An aspartate flanked by two leucines sits in the middle of this binding site, a negative charge on an otherwise greasy stretch of helix. It belongs to the target, an Asp23/Gls24 family envelope stress response protein from Mycoplasmatota, and the binder was a nanobody. All structures and binding effects here were predicted by a model, and experiments might show something different.

Target sequence: MNEKKSFVLDLFIDAIKTSPGIKEIIGLEENYDKDKKEDKLNVEYINNAWDLSVSLIILKNANCKDILNSISSLLNYRFKQEKLKLGKINIYIEGISND

Starting nanobody: QVQLVESGGGLVQAGDSLRLSCAASGRTVSRANFGWFRQALGKEREFVAVIKWYDDSTYYTDSVKGRFTISRDNAKNTVYLQMNSLKPEDTAVYYCARLGLGSGYRYDSPEAVEYWGQGTQVTVSS

Structure prediction before any mutation:
């Protein structure tokens, strides 16, 4: 019941990292200022569910729909296993890398 | 790459305290989950403690709860394990561990670890 934000954040990051086509997860850089109100990677417990938000840089020619489906499917599976309620998933594509 | 160097191990008597240190280089401790694992002679490497970067939450294996405390100092890029009320059963090589990105939900599994330290021996005599 008393699941900490760090546990939920790690589930979220694991789901994102597993998806092909992602170049960068914004907000995990060593120099990132987490004190800014515009936190680009966030988990919050709202209305008895966990709302998740992330900003990504994706690879050129990555399929955005496949990325969203992969992340959503894995999160639904993992949250069910952990008996956690999944709320809103906000995924922002901030840029495209040619790498 | 990342190097983890443990220190502070040694031979002590039951009931004594030790503080282990893990100095990290190459990458900061502030954006990663760090833990301590231990391996007694003839046994598998087992989870001891973890500290998570997002909210500083900590988790411990049952046998050390109330006796061991994990902490970190971001300015010194160092993770600590304070071990109080040591028992002969705590005798082991203690390894600092940096967990892989997103692996913290499986923090108690060695497979979650991306980088291991070299280990430091702790021996508790009766």
């Amino acid at each position: 019941m008393n699941e900490k934000k760090s546990f939920v954040l790690d589930l979220f990051i694991d789901a994102i990292k597993t998806s092909p086509g992602i170049k960068e997860i914004i907000g995990l850089e060593e120099n990132y200022d987490k004190d800014k109100k515009e936190d680009k990677l966030n988990v919050e417990y709202i209305n008895n569910a966990w709302d998740l938000s992330v900003s990504l840089i994706i690879l050129k020619n990555a399929n955005c729909k496949d990325i969203l489906n992969s992340i959503s499917s894995l999160l639904n599976y993992r949250f069910k296993q952990e008996k956690l309620k999944l709320g809103k998933i906000n995924i922002y594509i901030e840029g495209i890398s040619n790498d | 790459q990342v190097q983890l160097v443990e220190s502070g191990g040694g031979l002590v008597q039951a009931g004594d305290s030790l503080r282990l240190s893990c100095a990290a280089s190459g990458r900061t401790v502030s954006r990663a989950n760090f833990g301590w694992f231990r391996q007694a002679l003839g046994k598998e490497r087992e989870f001891v403690a973890v500290i998570k970067w997002y909210d500083d939450s900590t988790y411990y294996t049952d046998s050390v709860k109330g006796r061991f405390t994990i902490s970190r100092d971001n300015a010194k890029n160092t993770v600590y394990l304070q071990m109080n009320s040591l028992k002969p059963e705590d005798t082991a090589v203690y390894y600092c561990a940096r967990l892989g990105l997103g692996s913290g939900y499986r923090y108690d599994s060695p497979e979650a670890v991306e980088y291991w330290g070299q280990g430091t021996q702790v021996t508790v005599s009766s």

Residues are numbered sequentially along each chain, not by an antibody scheme. That aspartate, target D10, initially formed a salt bridge with binder K52 and a hydrogen bond with binder N33. The nanobody's CDR1 lay against the target loop around E30, CDR2 against the start of the helix, and CDR3 farther along it. Every swap was made in the nanobody, and each variant was compared with the reference, the best design up to that point.

The first variant combined R27→F in CDR1 with K52→D in CDR2. R27 had formed a salt bridge with target E30, while K52 had paired with target D10 and rested against S6. The result was a large predicted loss, and the model could not place the nanobody with confidence. Both swaps removed a positive partner for an acidic residue, and D52 probably also repelled D10, but their effects could not be separated.

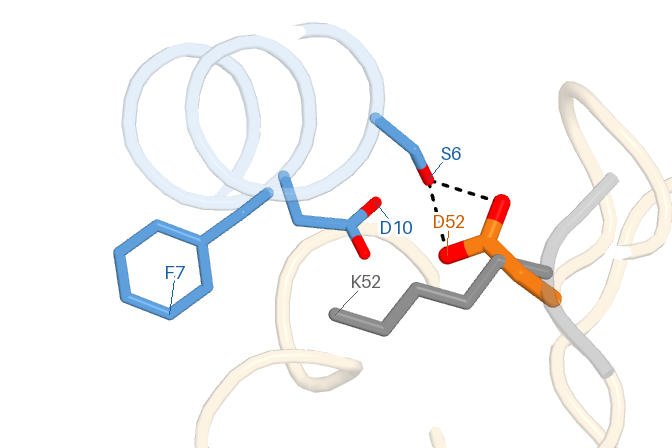
K52→D beside target S6, F7 and D10, with the old side chain in gray, the new one in orange and target residues in blue. Dashes in these pictures mark polar contacts in a single prediction; the discussion ignores those that don't recur across predictions.

S103→L and G104→L enlarged neighbors in CDR3. The serine had made no steady contact, and the glycine had only grazed target D10. This variant was expected to be a stronger binder and became the reference. L104 packed against target F7, D10 and L11, whereas L103 merely brushed D10. Binder N33 lost its bond to D10, but binder D55 gained backbone hydrogen bonds at the start of the helix. Covering the hydrophobic F7 and L11 plausibly helped, although neither leucine was tested alone.

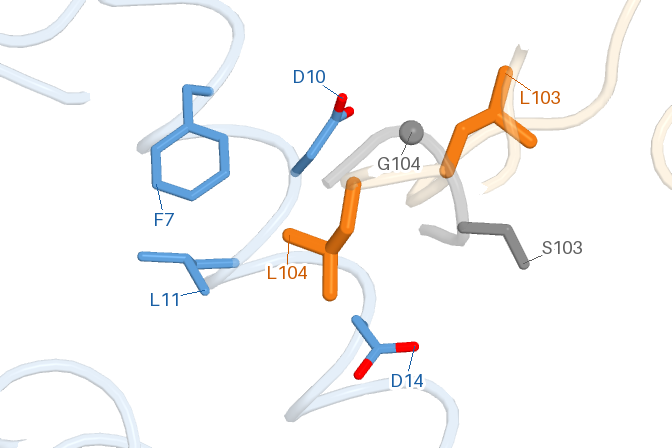
G104→L and S103→L with target F7, D10, L11 and D14.

R106→W replaced a CDR3 arginine that had no steady contact with the target. The swap was predicted to be deleterious. Tryptophan found no partner either, so the contacts did not explain the result.

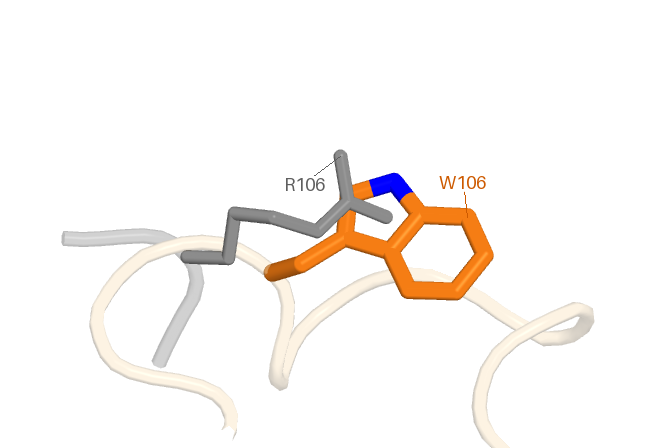
R106→W, with no target residue near enough to draw.

In CDR2, D55→G was paired with T58→R. D55 had nestled against target K5 and S6, hydrogen bonding to both backbones and the serine side chain, while T58 had just reached target K4. A large loss was predicted, with no reliable pose. Glycine could not supply the aspartate's side-chain bonds, and arginine may have been unwelcome near the target's lysines.

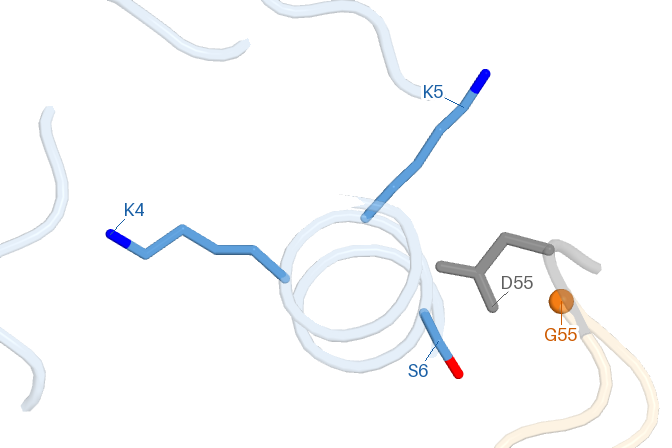
D55→G with target K4, K5 and S6.

D108→R reversed the charge of a CDR3 residue with no steady target contact. It brought a predicted gain and was carried forward. R108 made no steady contact itself, but binder G102 and L104 gained backbone hydrogen bonds to target D10, and binder R31 packed against target L28. The effect was presumably indirect, through loop shape or a better charge match with this acidic part of the target.

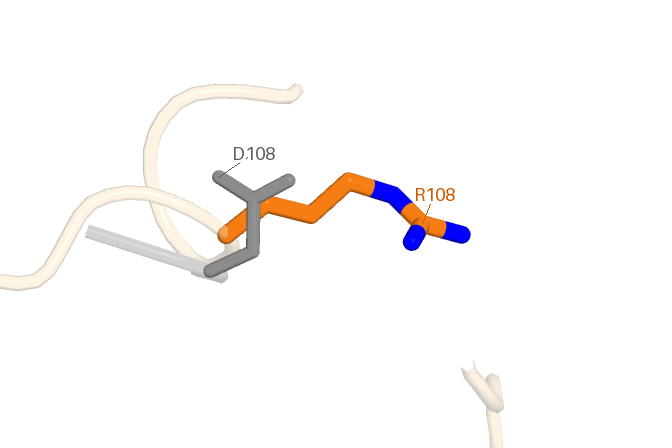
D108→R, with no target residue within drawing range.

L101→F and R106→W were then combined in CDR3. L101 had packed against target I13 and L28, with a backbone hydrogen bond to K17, and in this reference R106 formed a salt bridge with target D14. Together the swaps were predicted to be neutral, and neither was kept. F101 preserved the leucine's contacts, while W106 gave up the bridge and binder L104 lost its backbone bond to target D10. Opposing effects may have canceled.

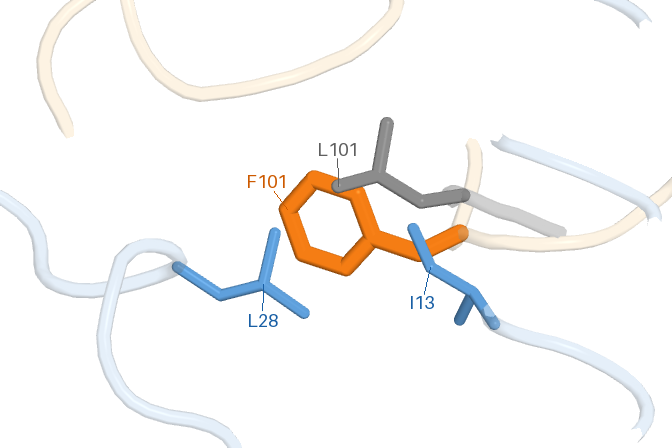
L101→F with target I13 and L28.

S30→R changed a CDR1 residue with no steady partner, and D55→E lengthened the aspartate bonded to target K5 and S6. The variant was expected to be a much weaker binder. R30 only skimmed target Y32, D33 and K34. E55 bonded to target N2 instead of K5 and S6, and binder Y54 lost its hydrogen bonds to target N42 and V43. If position 55 was responsible, keeping the charge was not enough.

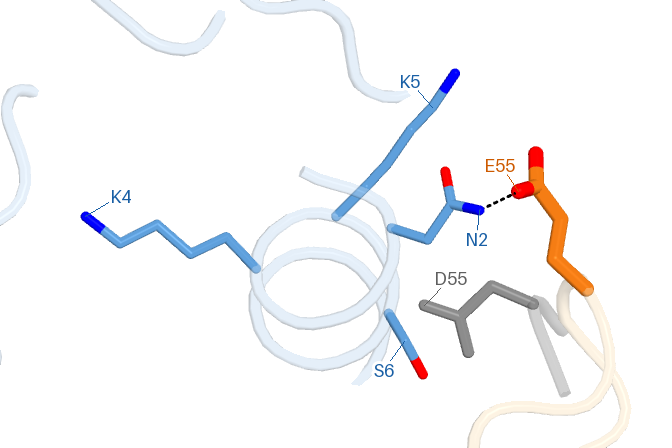
D55→E with target N2, K4, K5 and S6.

D55→Y changed the same aspartate, alongside Y105→F in CDR3, where the tyrosine had leaned on target F7. The predicted loss was large. F105 still touched F7, but Y55 lay against target N2 and K5 without the aspartate's hydrogen bonds. That made position 55 the likelier cause: a short, acidic side chain suits the start of a helix, where backbone NH groups lack partners.

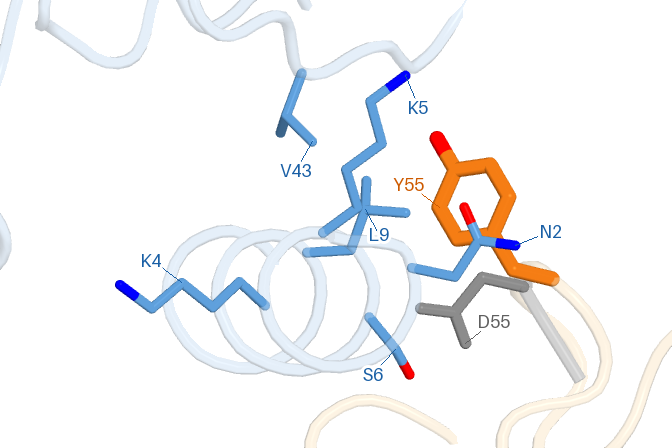
D55→Y with target N2, K4, K5, S6, L9 and V43.

R106→W was next made alone in the current reference, where the arginine paired with target D14. It was predicted to weaken binding. W106 had no steady contact, and binder L104 again lost its backbone bond to target D10. The missing salt bridge may have contributed, though this swap had also scored as a loss before that bridge appeared. Since adding L101→F had made it neutral, the phenylalanine probably compensated.

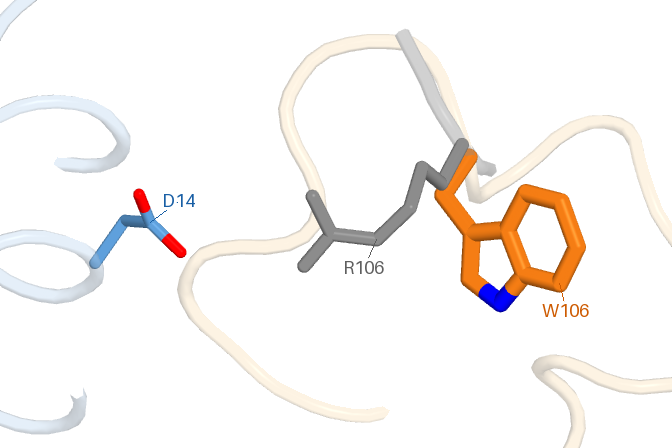
R106→W with target D14.

R31→Q in CDR1 came with Y59→E in CDR2. R31 had bonded to the backbone of target G27, packed against L28 and Y32, and formed a salt bridge with D39, while Y59 had lightly touched target K4 and S6. The pair was predicted to be strongly deleterious, and no dependable pose emerged. Glutamine lacks arginine's reach and charge, but the new glutamate could also have been responsible.

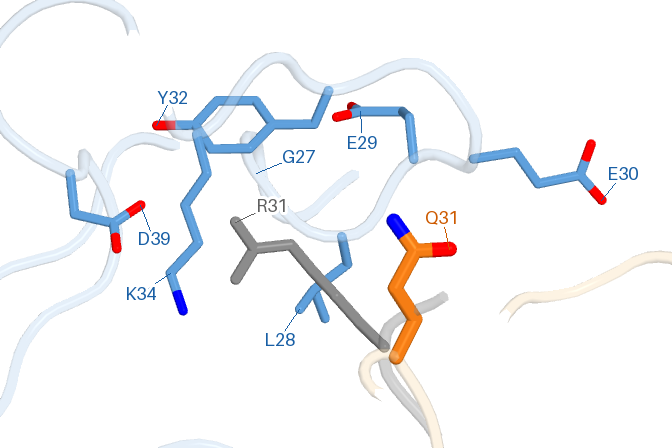
R31→Q laid onto the earlier design's pose, with target G27, L28, E30, Y32 and D39 among the residues drawn.

F34→Y, at a CDR1 position with no steady target contact, was combined with L101→F, at the leucine lying against target I13 and L28. A gain was predicted, and both swaps entered the reference. Y34 made no steady contact, while F101 kept the packing and the backbone bond to target K17. The earlier comparison suggested that phenylalanine helped, perhaps by covering this hydrophobic patch more fully. The share due to Y34 remained unknown.

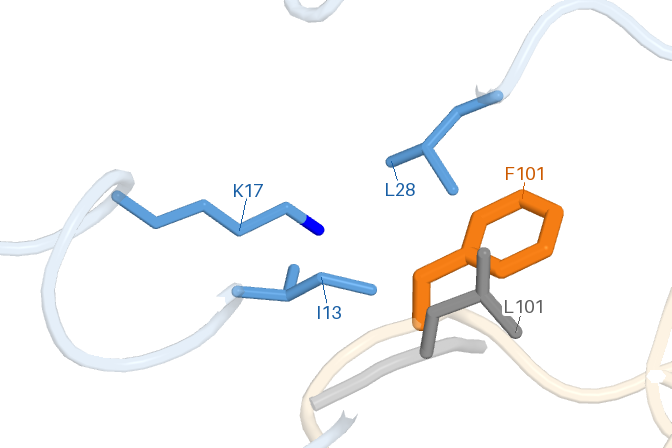
L101→F with target I13, K17 and L28.

V29→T altered a CDR1 residue without a steady partner, and Y54→N a CDR2 tyrosine with several. Y54 had packed against target K5, L9 and V43 and hydrogen bonded to N42 and the V43 backbone, spanning helix and strand. This variant was expected to bind far more weakly, and its pose was uncertain. Asparagine was probably too short for that span, though T29 may have contributed.

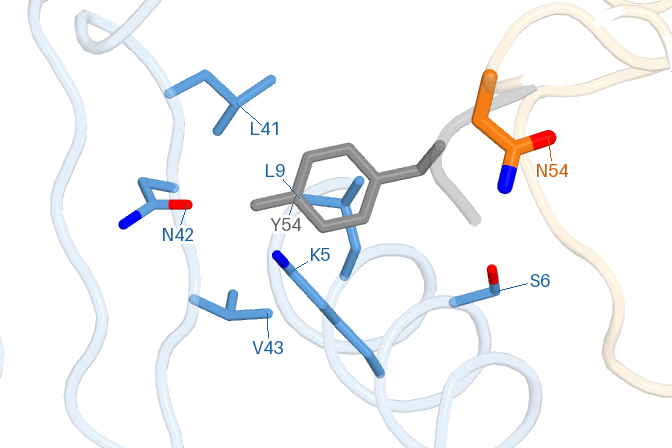
Y54→N with target K5, S6, L9, L41, N42 and V43.

Y34→I and Y59→I put isoleucine at a CDR1 position with no steady contact and a CDR2 position that grazed target K4. Together they gave a large predicted loss. Neither isoleucine held a steady contact, yet binder Y54 lost its hold on target V43, and binder K52 left target S6. The tyrosines may have been supporting the binding loops.

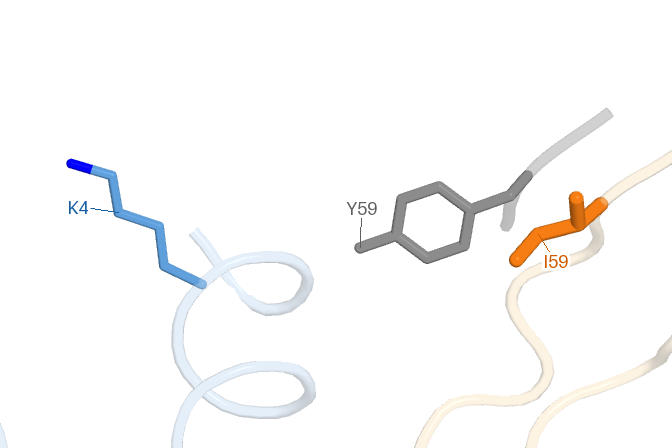
Y59→I with target K4.

T58→P changed a CDR2 threonine that by now had no steady target contact. The swap was predicted to be highly deleterious. Proline made no contact either, and binder K52 and Y54 again slipped from target S6 and V43. Because proline restricts the backbone and lacks an amide hydrogen, it may have distorted CDR2.

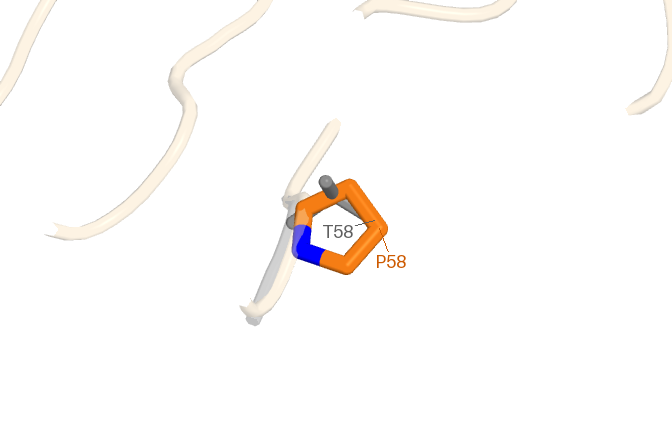
T58→P with the old binder laid onto the new pose and no target residue close enough to draw.

Y54→Q and Y59→F replaced the tyrosine spanning target L9 and V43 and the one brushing target K4. A much weaker binder was expected, and the model settled on no convincing pose. Glutamine can form hydrogen bonds but offers no flat ring for packing, a plausible cause that the accompanying swap left unconfirmed.

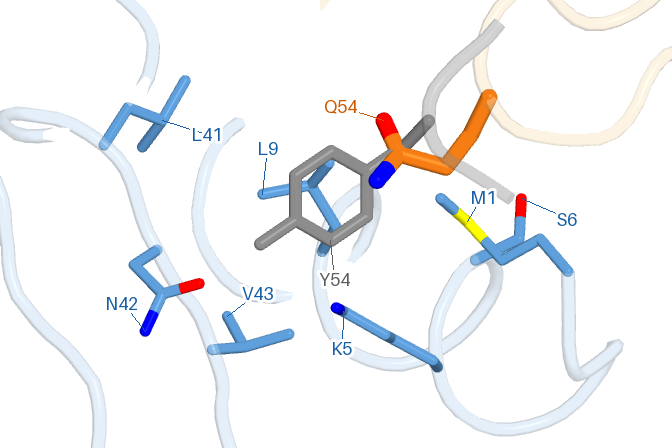
Y54→Q with target M1, K5, S6, L9, L41, N42 and V43.

Y54→D changed only the tyrosine bound to target K5, L9, N42 and V43. Predicted binding fell sharply. D54 bonded to target S6 and touched L9 but no longer reached the strand, and neighboring binder D55 lost its hold on target K5. This isolated position 54 as important, probably because a long aromatic side chain can link helix to strand.

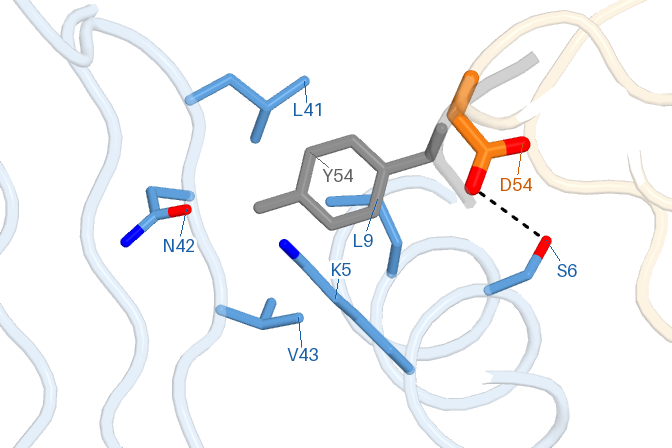
Y54→D with target K5, S6, L9, L41, N42 and V43.

L103→E put a negative charge on a CDR3 residue that had only brushed target D10. The outcome was a predicted loss. E103 made no steady contact, binder F101 left target I13, and binder L104 lost its backbone bond to target D10 and its packing on D14. Repulsion from those aspartates may have displaced the loop.

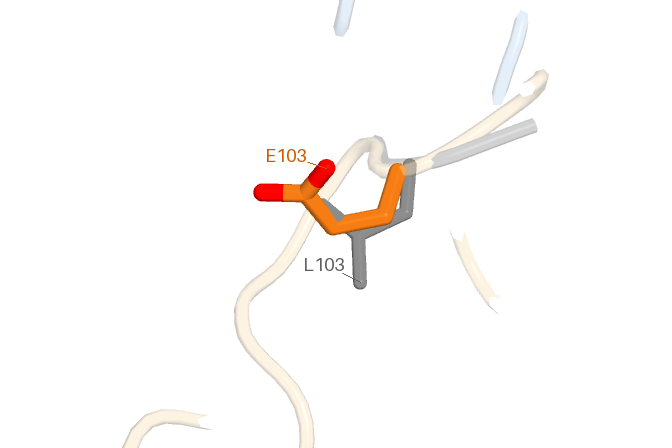
L103→E, with no target residue near enough to show.

Y54→F removed the hydroxyl from the tyrosine bonded to target N42 and V43, while Y59→L replaced the ring grazing target K4. The combination was predicted to be strongly deleterious. The pose shifted, and F54 still packed against target K5, L9 and V43 but made no hydrogen bonds. L59 just reached target E3. The hydroxyl may matter as well as the ring, although every variant changing Y59 had also been a large predicted loss.

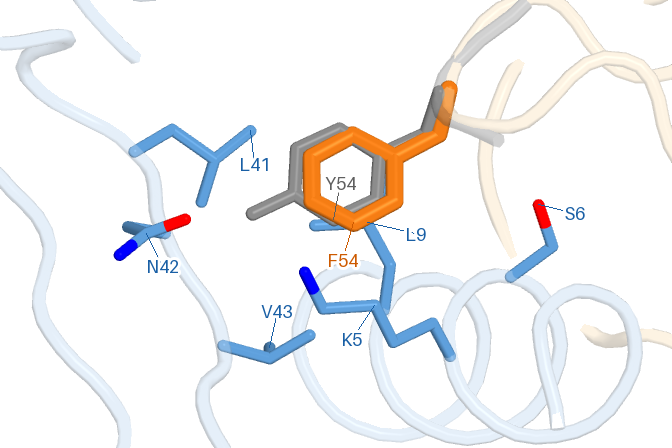
Y54→F with target K5, S6, L9, L41, N42 and V43.

T28→Y enlarged a CDR1 threonine that had hydrogen bonded to target E30 through both backbone and side chain. A large predicted loss followed. Y28 bonded to target E29 and the I25 backbone and packed against L28, but the pose moved and binder Y54 came away from target V43. The bulky ring apparently made local contacts at the expense of the fit elsewhere.

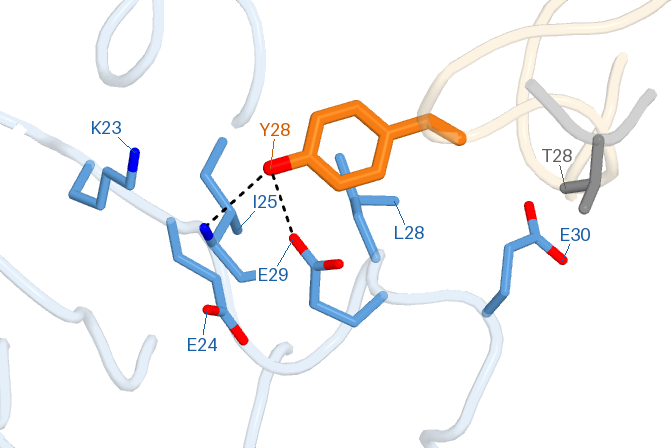
T28→Y with the old binder laid onto the new pose, showing target K23, E24, I25, L28, E29 and E30.

The best design overall carried F34→Y, L101→F, S103→L, G104→L and D108→R. It had a confidently modeled interface and was expected to be a much stronger binder than the starting nanobody.

Final nanobody: QVQLVESGGGLVQAGDSLRLSCAASGRTVSRANYGWFRQALGKEREFVAVIKWYDDSTYYTDSVKGRFTISRDNAKNTVYLQMNSLKPEDTAVYYCARLGFGLLYRYRSPEAVEYWGQGTQVTVSS

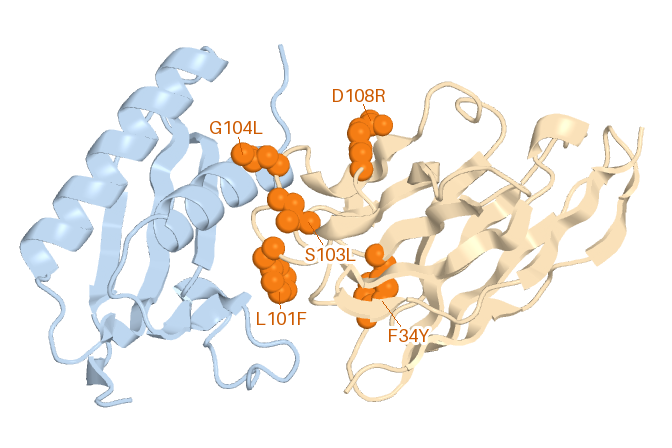
The whole final complex, with the target in pale blue, the binder in pale orange and side chains that differ from the start as orange spheres.

Against this target, the predictions favor a CDR2 with tyrosine at 54 to link the target's helix and strand, and a short aspartate at 55 to bond with target K5 and S6. They favor hydrophobic cover from CDR3, with phenylalanine at 101 over target I13 and L28, leucine at 104 over target F7 and L11, and an aromatic ring at 105 beside F7. The target's acidic residues were matched by positive side chains: binder K52 at D10, R106 at D14 and R98 at E30. In CDR1, the small, polar T28 also held target E30, while R31 bonded to the backbone of target G27. Arginine was preferred over aspartate at 108, even without direct contact.

The predictions argue against acidic residues at binder positions 54 and 103, a bulky ring at 28, tryptophan at 106 and proline at 58. The evidence for keeping R27, R31, K52, D55 and Y59 came from paired swaps and is less certain, but the modeled interface favors leaving them in place.